# Varying a minibinder against a Bacillales RNA polymerase sigma factor

The target is an RNA polymerase sigma factor from Bacillales, or possibly one domain of it.

Target sequence: MELEEEIELIAQAQRGDSDALAKLFHYHYSFLFKYCIKITLNKELTEDLVQDTFLKGIVYIRNYDGTSKFSSWLITIASRLYTDQLRKKKRERFWLKNQREQHRRKLKWDAVKEGLDWSDVMEAFSELEEEIRMPVLLKHYYGFRYEEIAEMLSLREGTVKSRVHNGLKKLRKELAENERAK

Starting binder, 70 residues: SAKRWRFSKFMLLYLTEMLERLGGRPISKEDMDELKRLLRIYRHAVWAGDEAAANKAVAELERLRDRVGQ

Predicted complex (target, then binder):
Amino acid sequence: MELEEEIELIAQAQRGDSDALAKLFHYHYSFLFKYCIKITLNKELTEDLVQDTFLKGIVYIRNYDGTSKFSSWLITIASRLYTDQLRKKKRERFWLKNQREQHRRKLKWDAVKEGLDWSDVMEAFSELEEEIRMPVLLKHYYGFRYEEIAEMLSLREGTVKSRVHNGLKKLRKELAENERAK
Amino acid sequence: SAKRWRFSKFMLLYLTEMLERLGGRPISKEDMDELKRLLRIYRHAVWAGDEAAANKAVAELERLRDRVGQ
Repeated sequence: MELEEEIELIAQAQRGDSDALAKLFHYHYSFLFKYCIKITLNKELTEDLVQDTFLKGIVYIRNYDGTSKFSSWLITIASRLYTDQLRKKKRERFWLKNQREQHRRKLKWDAVKEGLDWSDVMEAFSELEEEIRMPVLLKHYYGFRYEEIAEMLSLREGTVKSRVHNGLKKLRKELAENERAK
Repeated sequence: SAKRWRFSKFMLLYLTEMLERLGGRPISKEDMDELKRLLRIYRHAVWAGDEAAANKAVAELERLRDRVGQ
């Protein structure tokens, strides 16, 4: 879809045109799914997060002002929603931790079916802690500024910079070790 | 896929009609939570090919939409 077509669909959706809304979100579904699966590493959470993101997007479409890409606006919504979920789950995390590690193989398959390239880089990302993974992805895969990420995740900018630095350091180490093993 | 298209199309048409019925009023937290739950049930039924469960979820969603429009 060309940028001019998307701008027109957004304007129509903001005026309440349901067909324009349907086209716009259908076009963005795969992009949003790919983001959500990278941050959640869980198919069920991804599907719920995509659904909740579109729900919020429909409610707040009139607030989209075009200063960023529409896809970036959707990522912002998804990130805020997931951050809220993570805060609720903090107390539960220690007793659920060991149950997730055997699902990695099925997750990779589901992600590839949606068109995600599961590279050595993606494998290395999947080993990062959730709190590190999101800032790194937002900064270096999706191109957000540190200030934007700090606002999205309700963190101090210094914390964001530190997490990105530590995440990149760990990624470089993992990727270097993988190259020597080949 | 046909299943993803079916769910996406239904969800978006349903939500646009619900917003029209609200007429600019916000959705309550209780109705939002119920909406999320029912859409998840519908999505799972469509993925499973369970038409009886899908139809039941649609009926529940229609009752929610009617209630919200009052």

All structures and binding effects here are computed predictions, so experiments might show something different.

## Helix 2 and the acidic patch around target Q51

The first candidate puts R40P into helix 2 of the binder, where R40 forms salt bridges with target E44 and D48. Against the current lead, which is the starting design, R40P is predicted to lose on binding. The variant cannot be placed on the target with confidence. Proline removes the positive charge and tends to disrupt helices, and either effect could be responsible.

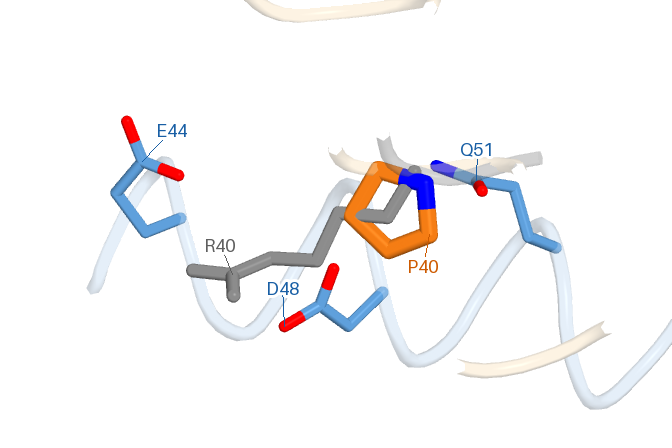
R40P is shown with target E44, D48 and Q51, with the old side chain in gray, the new one in orange and target residues in blue. The close-ups each come from a single predicted structure, whose polar contacts are dashed; a bond that most other predictions lack is treated as absent in the text.

The next candidate pairs L39I with R40V, replacing the leucine that rests against target Q51 along with the same arginine. Under these mutations, predicted binding is worse, and no reliable pose emerges. Lost charge is again a plausible cause, although both new side chains also branch at the beta carbon, which helices tend to disfavor.

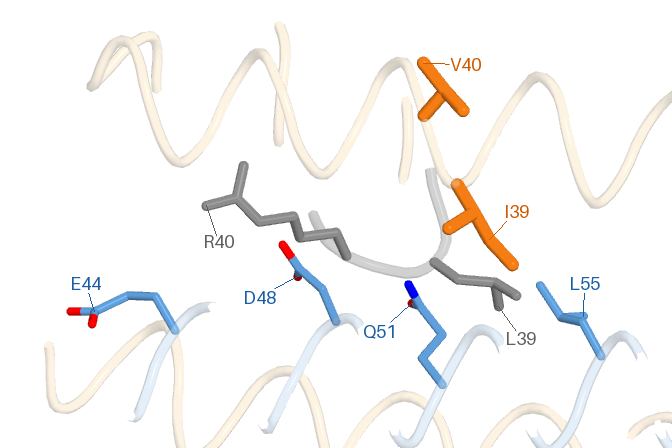
L39I and R40V are shown with target E44, D48, Q51 and L55.

K36N shortens a binder lysine that lies against target D52 and L55 and has a backbone hydrogen bond to Q51. The mutation is expected to disfavor complex formation. Its new contacts are uncertain, but asparagine probably lacks the reach and charge that suit lysine to this acidic neighborhood.

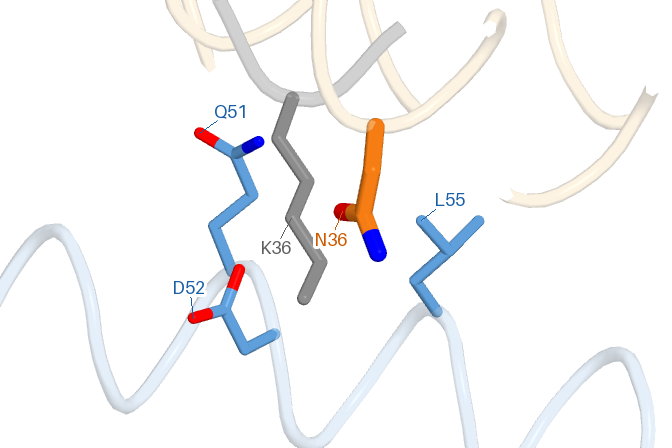
K36N is shown with target Q51, D52 and L55.

R43M replaces a binder arginine that leans on target E47, forms salt bridges with E47 and D48, and hydrogen bonds to Q51. If it is introduced, the forecast for binding is impairment. There is no dependable pose to inspect, but methionine is long and uncharged, which suggests that length alone is insufficient here.

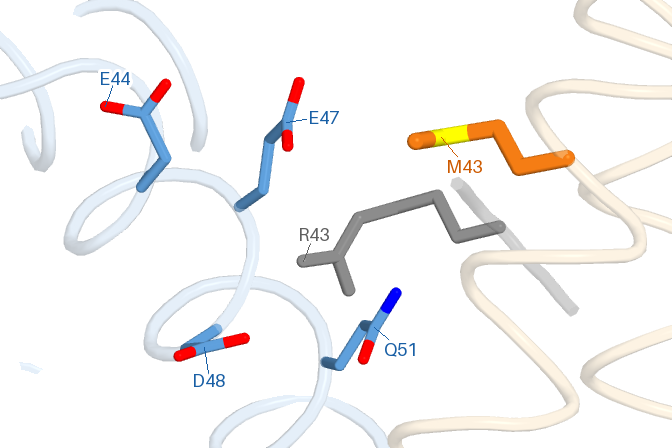
R43M is shown with target E44, E47, D48 and Q51.

R43Y changes that arginine again, now alongside W5H in helix 1, where the tryptophan contacts target H26. Once both are introduced, the design becomes a weaker binder in the prediction, with no settled placement. Tyrosine cannot form salt bridges and histidine offers less surface than tryptophan, so either mutation may contribute.

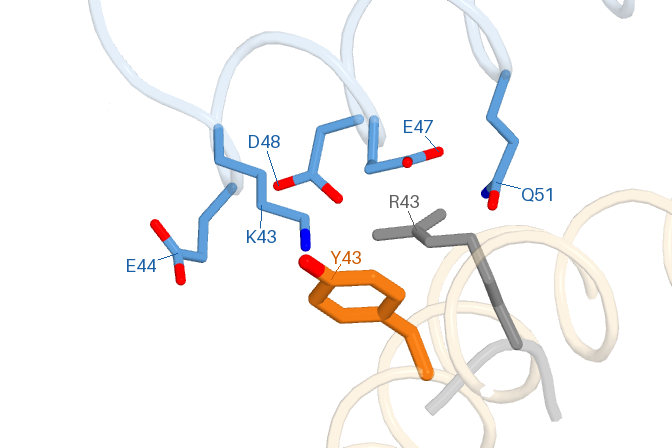
Binder mutation R43Y is shown with target K43, E44, E47, D48 and Q51.

## The helix 2 leucines facing target Q51 and L55

L35T puts a smaller, more polar residue where the binder's leucine touches target L55. Against the current lead, it likely ties on predicted binding, and it is not kept. The threonine makes no consistent target contact, so the leucine's contact appears dispensable.

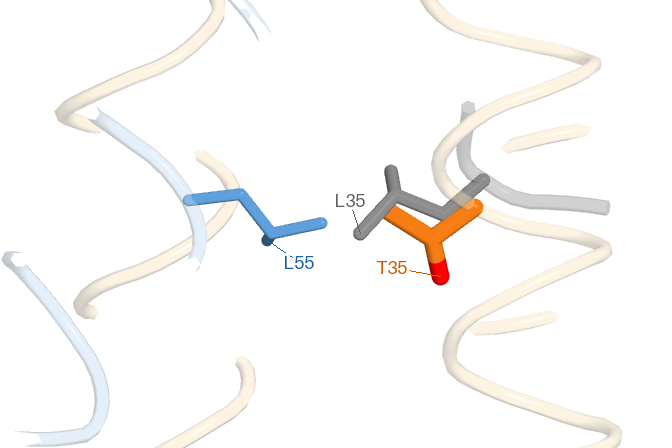
L35T is shown with target L55.

L35K and L39F together replace the binder leucines that meet target L55 and Q51, respectively. Under this pair, computed binding is worse, and the bound arrangement is uncertain. A charge beside a hydrophobic residue could be costly, as could a bulky ring, but this candidate cannot separate the two.

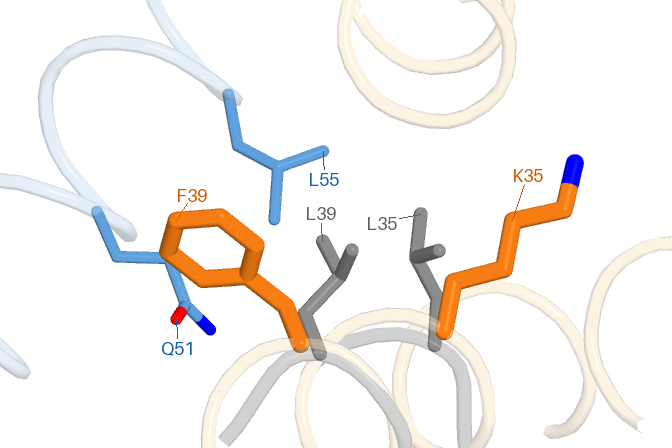
L39F and L35K are overlaid on the earlier design's pose, with target Q51 and L55.

L39E and R43K alter the leucine beside target Q51 and the arginine that pairs with target E47 and D48. Together they are predicted to disfavor complex formation, and they yield no trustworthy pose. Glutamate may be repelled by the acidic patch, while lysine keeps the charge but not arginine's hydrogen-bonding geometry. The starting design remains the current lead.

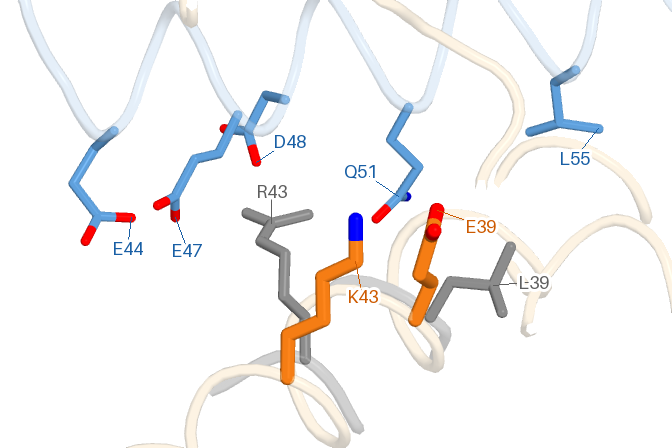
R43K and L39E are overlaid on the earlier design's pose, with target E44, E47, D48, Q51 and L55.

## Helix 1 near target Y29 and F54

R4I and L13K both fall in helix 1. Binder R4 lies against target Y29 and forms a salt bridge with E114, while binder L13 has no stable target contact. If both are introduced, the computed verdict is improvement, and this candidate becomes the current lead. I4 keeps the contact with target Y29 without the salt bridge, and K13 just grazes target S18. Isoleucine may suit the aromatic ring better, or lysine may suit a position near the acidic target D19, so neither gets sole credit.

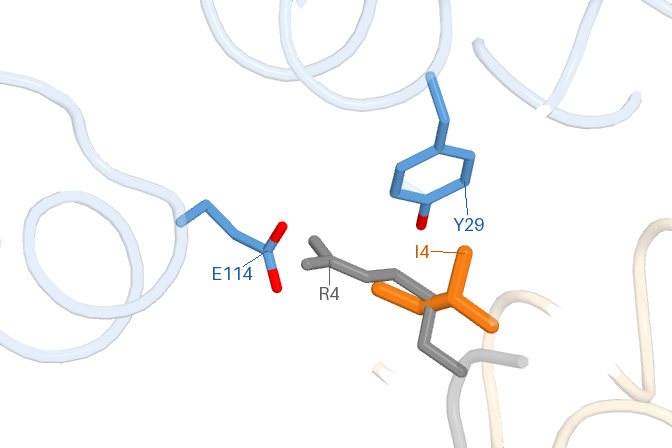
R4I is shown with target Y29 and E114.

I4Y then enlarges the isoleucine resting on target Y29. Once it is introduced, the modelled binder is neither tighter nor weaker, so I4 stays. The tyrosine reaches target F54 as well as Y29, but binder M11 loses its own contact with F54. The gain and loss may cancel.

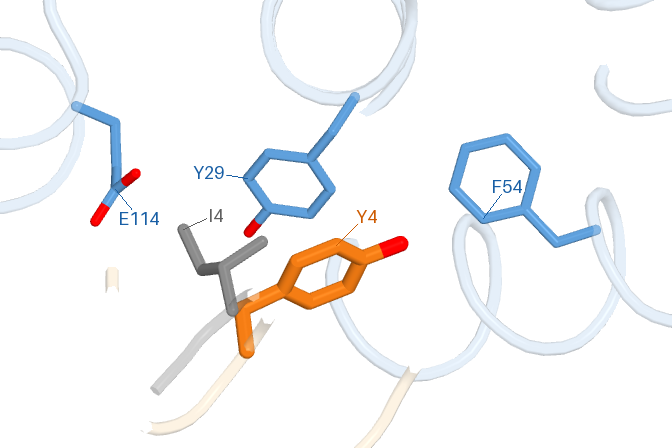
I4Y is shown with target Y29, F54 and E114.

F7Y adds a hydroxyl to the ring lying against target Q51, and K13R replaces the lysine that brushes target S18. Against the current lead, the pair is expected to tie, and neither is carried forward. Y7 keeps its packing and adds a hydrogen bond to target Q51, while R13 forms a salt bridge with target D19. These polar contacts may only repay the cost of displacing water.

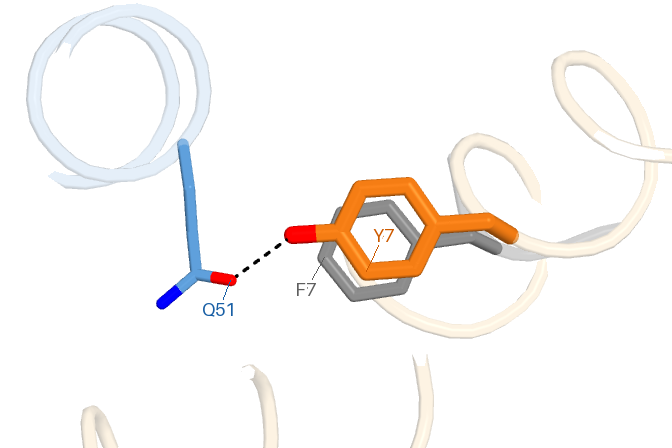
F7Y is shown with target Q51.

M11H replaces the binder methionine that sits against target F54. Under this mutation, predicted binding is worse. No clear pose results, but a rigid, polar ring probably fits this hydrophobic spot less well than a flexible, nonpolar chain.

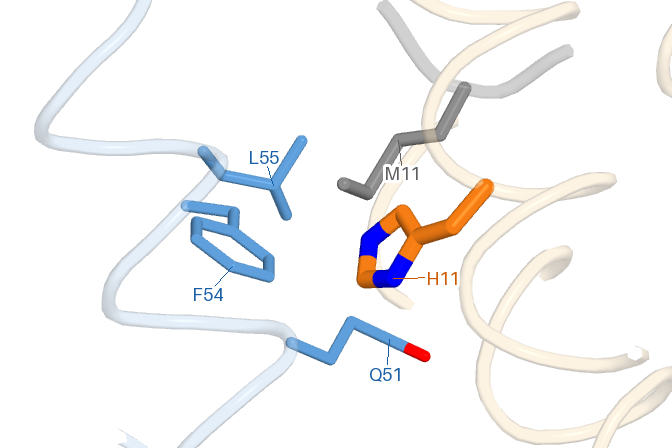
M11H is shown with target Q51, F54 and L55.

I4N comes with H44N. Binder I4 contacts target Y29, whereas H44, in helix 2, has no persistent partner in the current lead. The pair is computed to disfavor complex formation, leaving the placement unresolved. Arginine, isoleucine and tyrosine all offer target Y29 more nonpolar surface than asparagine does, which could explain the loss, though H44N may share the blame.

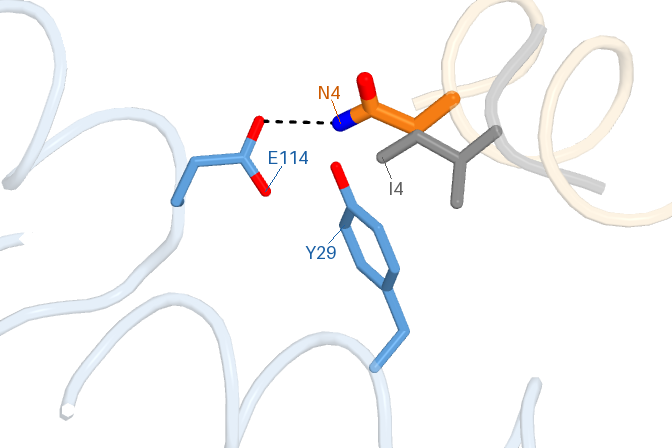
I4N is shown with target Y29 and E114.

## Both helices along target D48 to I58

R40Y revisits the helix 2 arginine, which in the current lead forms a salt bridge with target D48. If it is introduced, the predicted result is impaired binding. The tyrosine lies against target D48 and Q51 and hydrogen bonds to D52, while binder K36 loses its contacts with target Q51 and D52. Tyrosine is easier on a helix than proline, so lost charge is a plausible common thread at position 40, perhaps compounded here by the disturbance to K36.

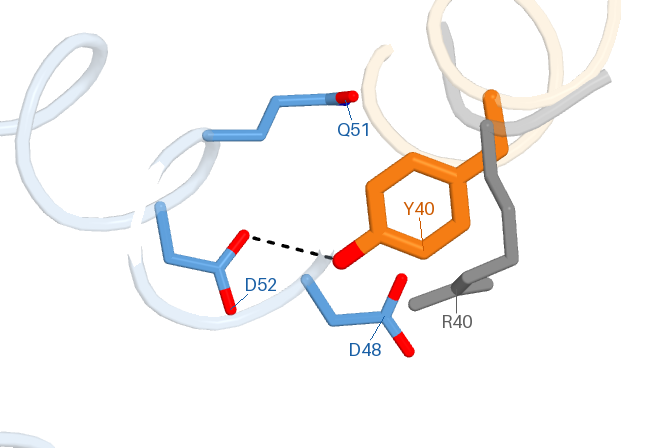
R40Y is shown with target D48, Q51 and D52.

L15T shrinks a helix 1 leucine that presses on target L55 and I58. Once it is introduced, the design is predicted to be a far tighter binder, and it becomes the current lead. Threonine keeps the same partners, while binder K9 gains a salt bridge with target D19 and binder M11 now reaches target I58. The smaller side chain may let the helix settle closer, helping positions well away from the mutation.

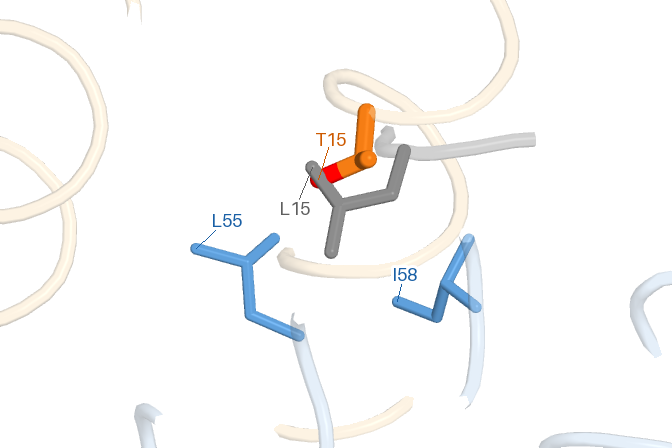
L15T is shown with target L55 and I58.

K36L replaces the lysine that contacts target D52 and L55 and has the backbone hydrogen bond to Q51. Against the current lead, it loses heavily on predicted binding. Leucine keeps the packing but not the hydrogen bond. Binder L39 gains a backbone hydrogen bond to target Q51, and binder M32 picks up target K56 and V59. In helix 1, however, W5 loses target K23 and K9 loses its salt bridge to target D19. As with K36N, removing the charge beside target D52 may be the cause, here apparently shifting how the binder sits.

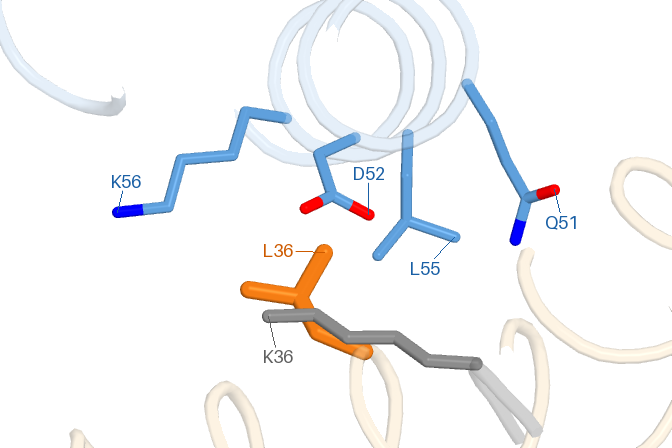
K36L is shown with target Q51, D52, L55 and K56.

## Helix 1 around target A22

K9F is combined with H44N. In the current lead, binder K9 pairs with target D19 and touches A22, and binder H44 hydrogen bonds to target E44. Under these mutations, modelled binding is far worse. Neither new residue holds a target contact, and binder R43 loses its salt bridge with target E47. Losing polar contacts on both helices probably explains the drop, but each mutation's share is unknown.

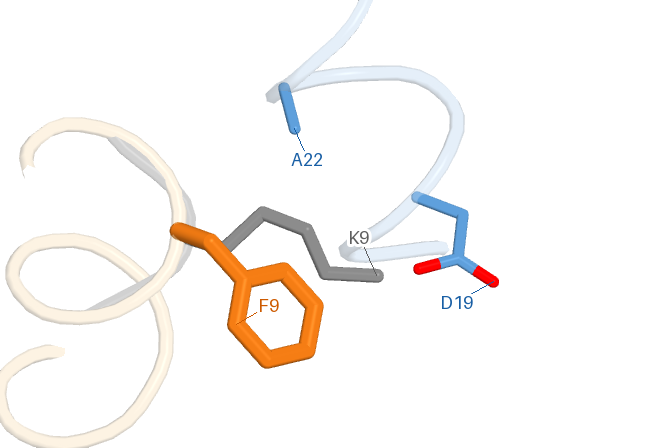
K9F is shown with target D19 and A22.

L12V trims a binder leucine nestled among target L21, A22, F25 and I58. It is predicted to favor complex formation and is kept. Valine retains those neighbors and adds target S18, again suggesting that a smaller side chain seats helix 1 better. The salt bridge from binder K9 to target D19 disappears, so it does not seem essential.

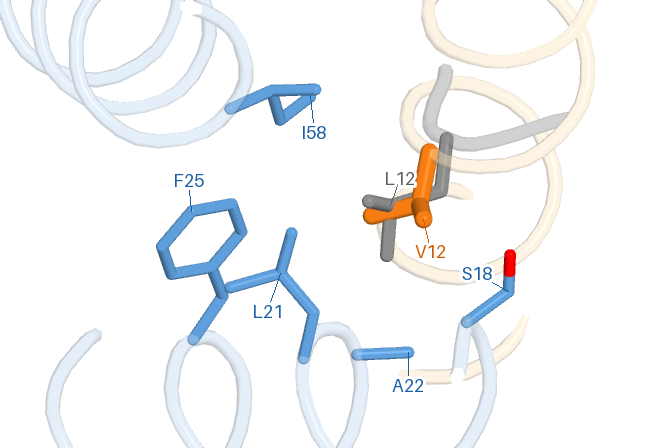
L12V is shown with target S18, L21, A22, F25 and I58.

## The whole interface

The best design overall carries R4I, L12V, L13K and L15T. Its predicted binding is far better than the starting design's, and its interface is modelled with confidence.

Final sequence: SAKIWRFSKFMVKYTTEMLERLGGRPISKEDMDELKRLLRIYRHAVWAGDEAAANKAVAELERLRDRVGQ

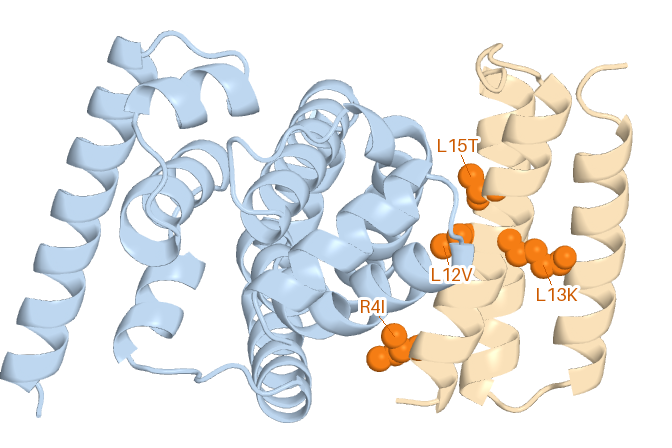
The whole final complex is shown with the target in pale blue, the binder in pale orange and the side chains that differ from the start as orange spheres.

On helix 1, the predictions favor compact side chains against the target's hydrophobic surface: valine at binder position 12 and threonine at 15, each in preference to leucine. They favor methionine over histidine at 11, facing target F54 and I58, and accept isoleucine or tyrosine at 4, beside target Y29. Binder W5, K9, L39 and H44 seem worth keeping, and K13 worth adopting, although the evidence for each comes only from paired mutations.

On helix 2, the predictions favor long, positively charged side chains, with K36, R40 and R43 facing the acidic stretch around target D48, Q51 and D52. Position 35 is more forgiving and accepts threonine. The predictions argue against neutralizing those basic residues or putting proline at 40, and they do not reward added contacts that come at the expense of a neighbor's.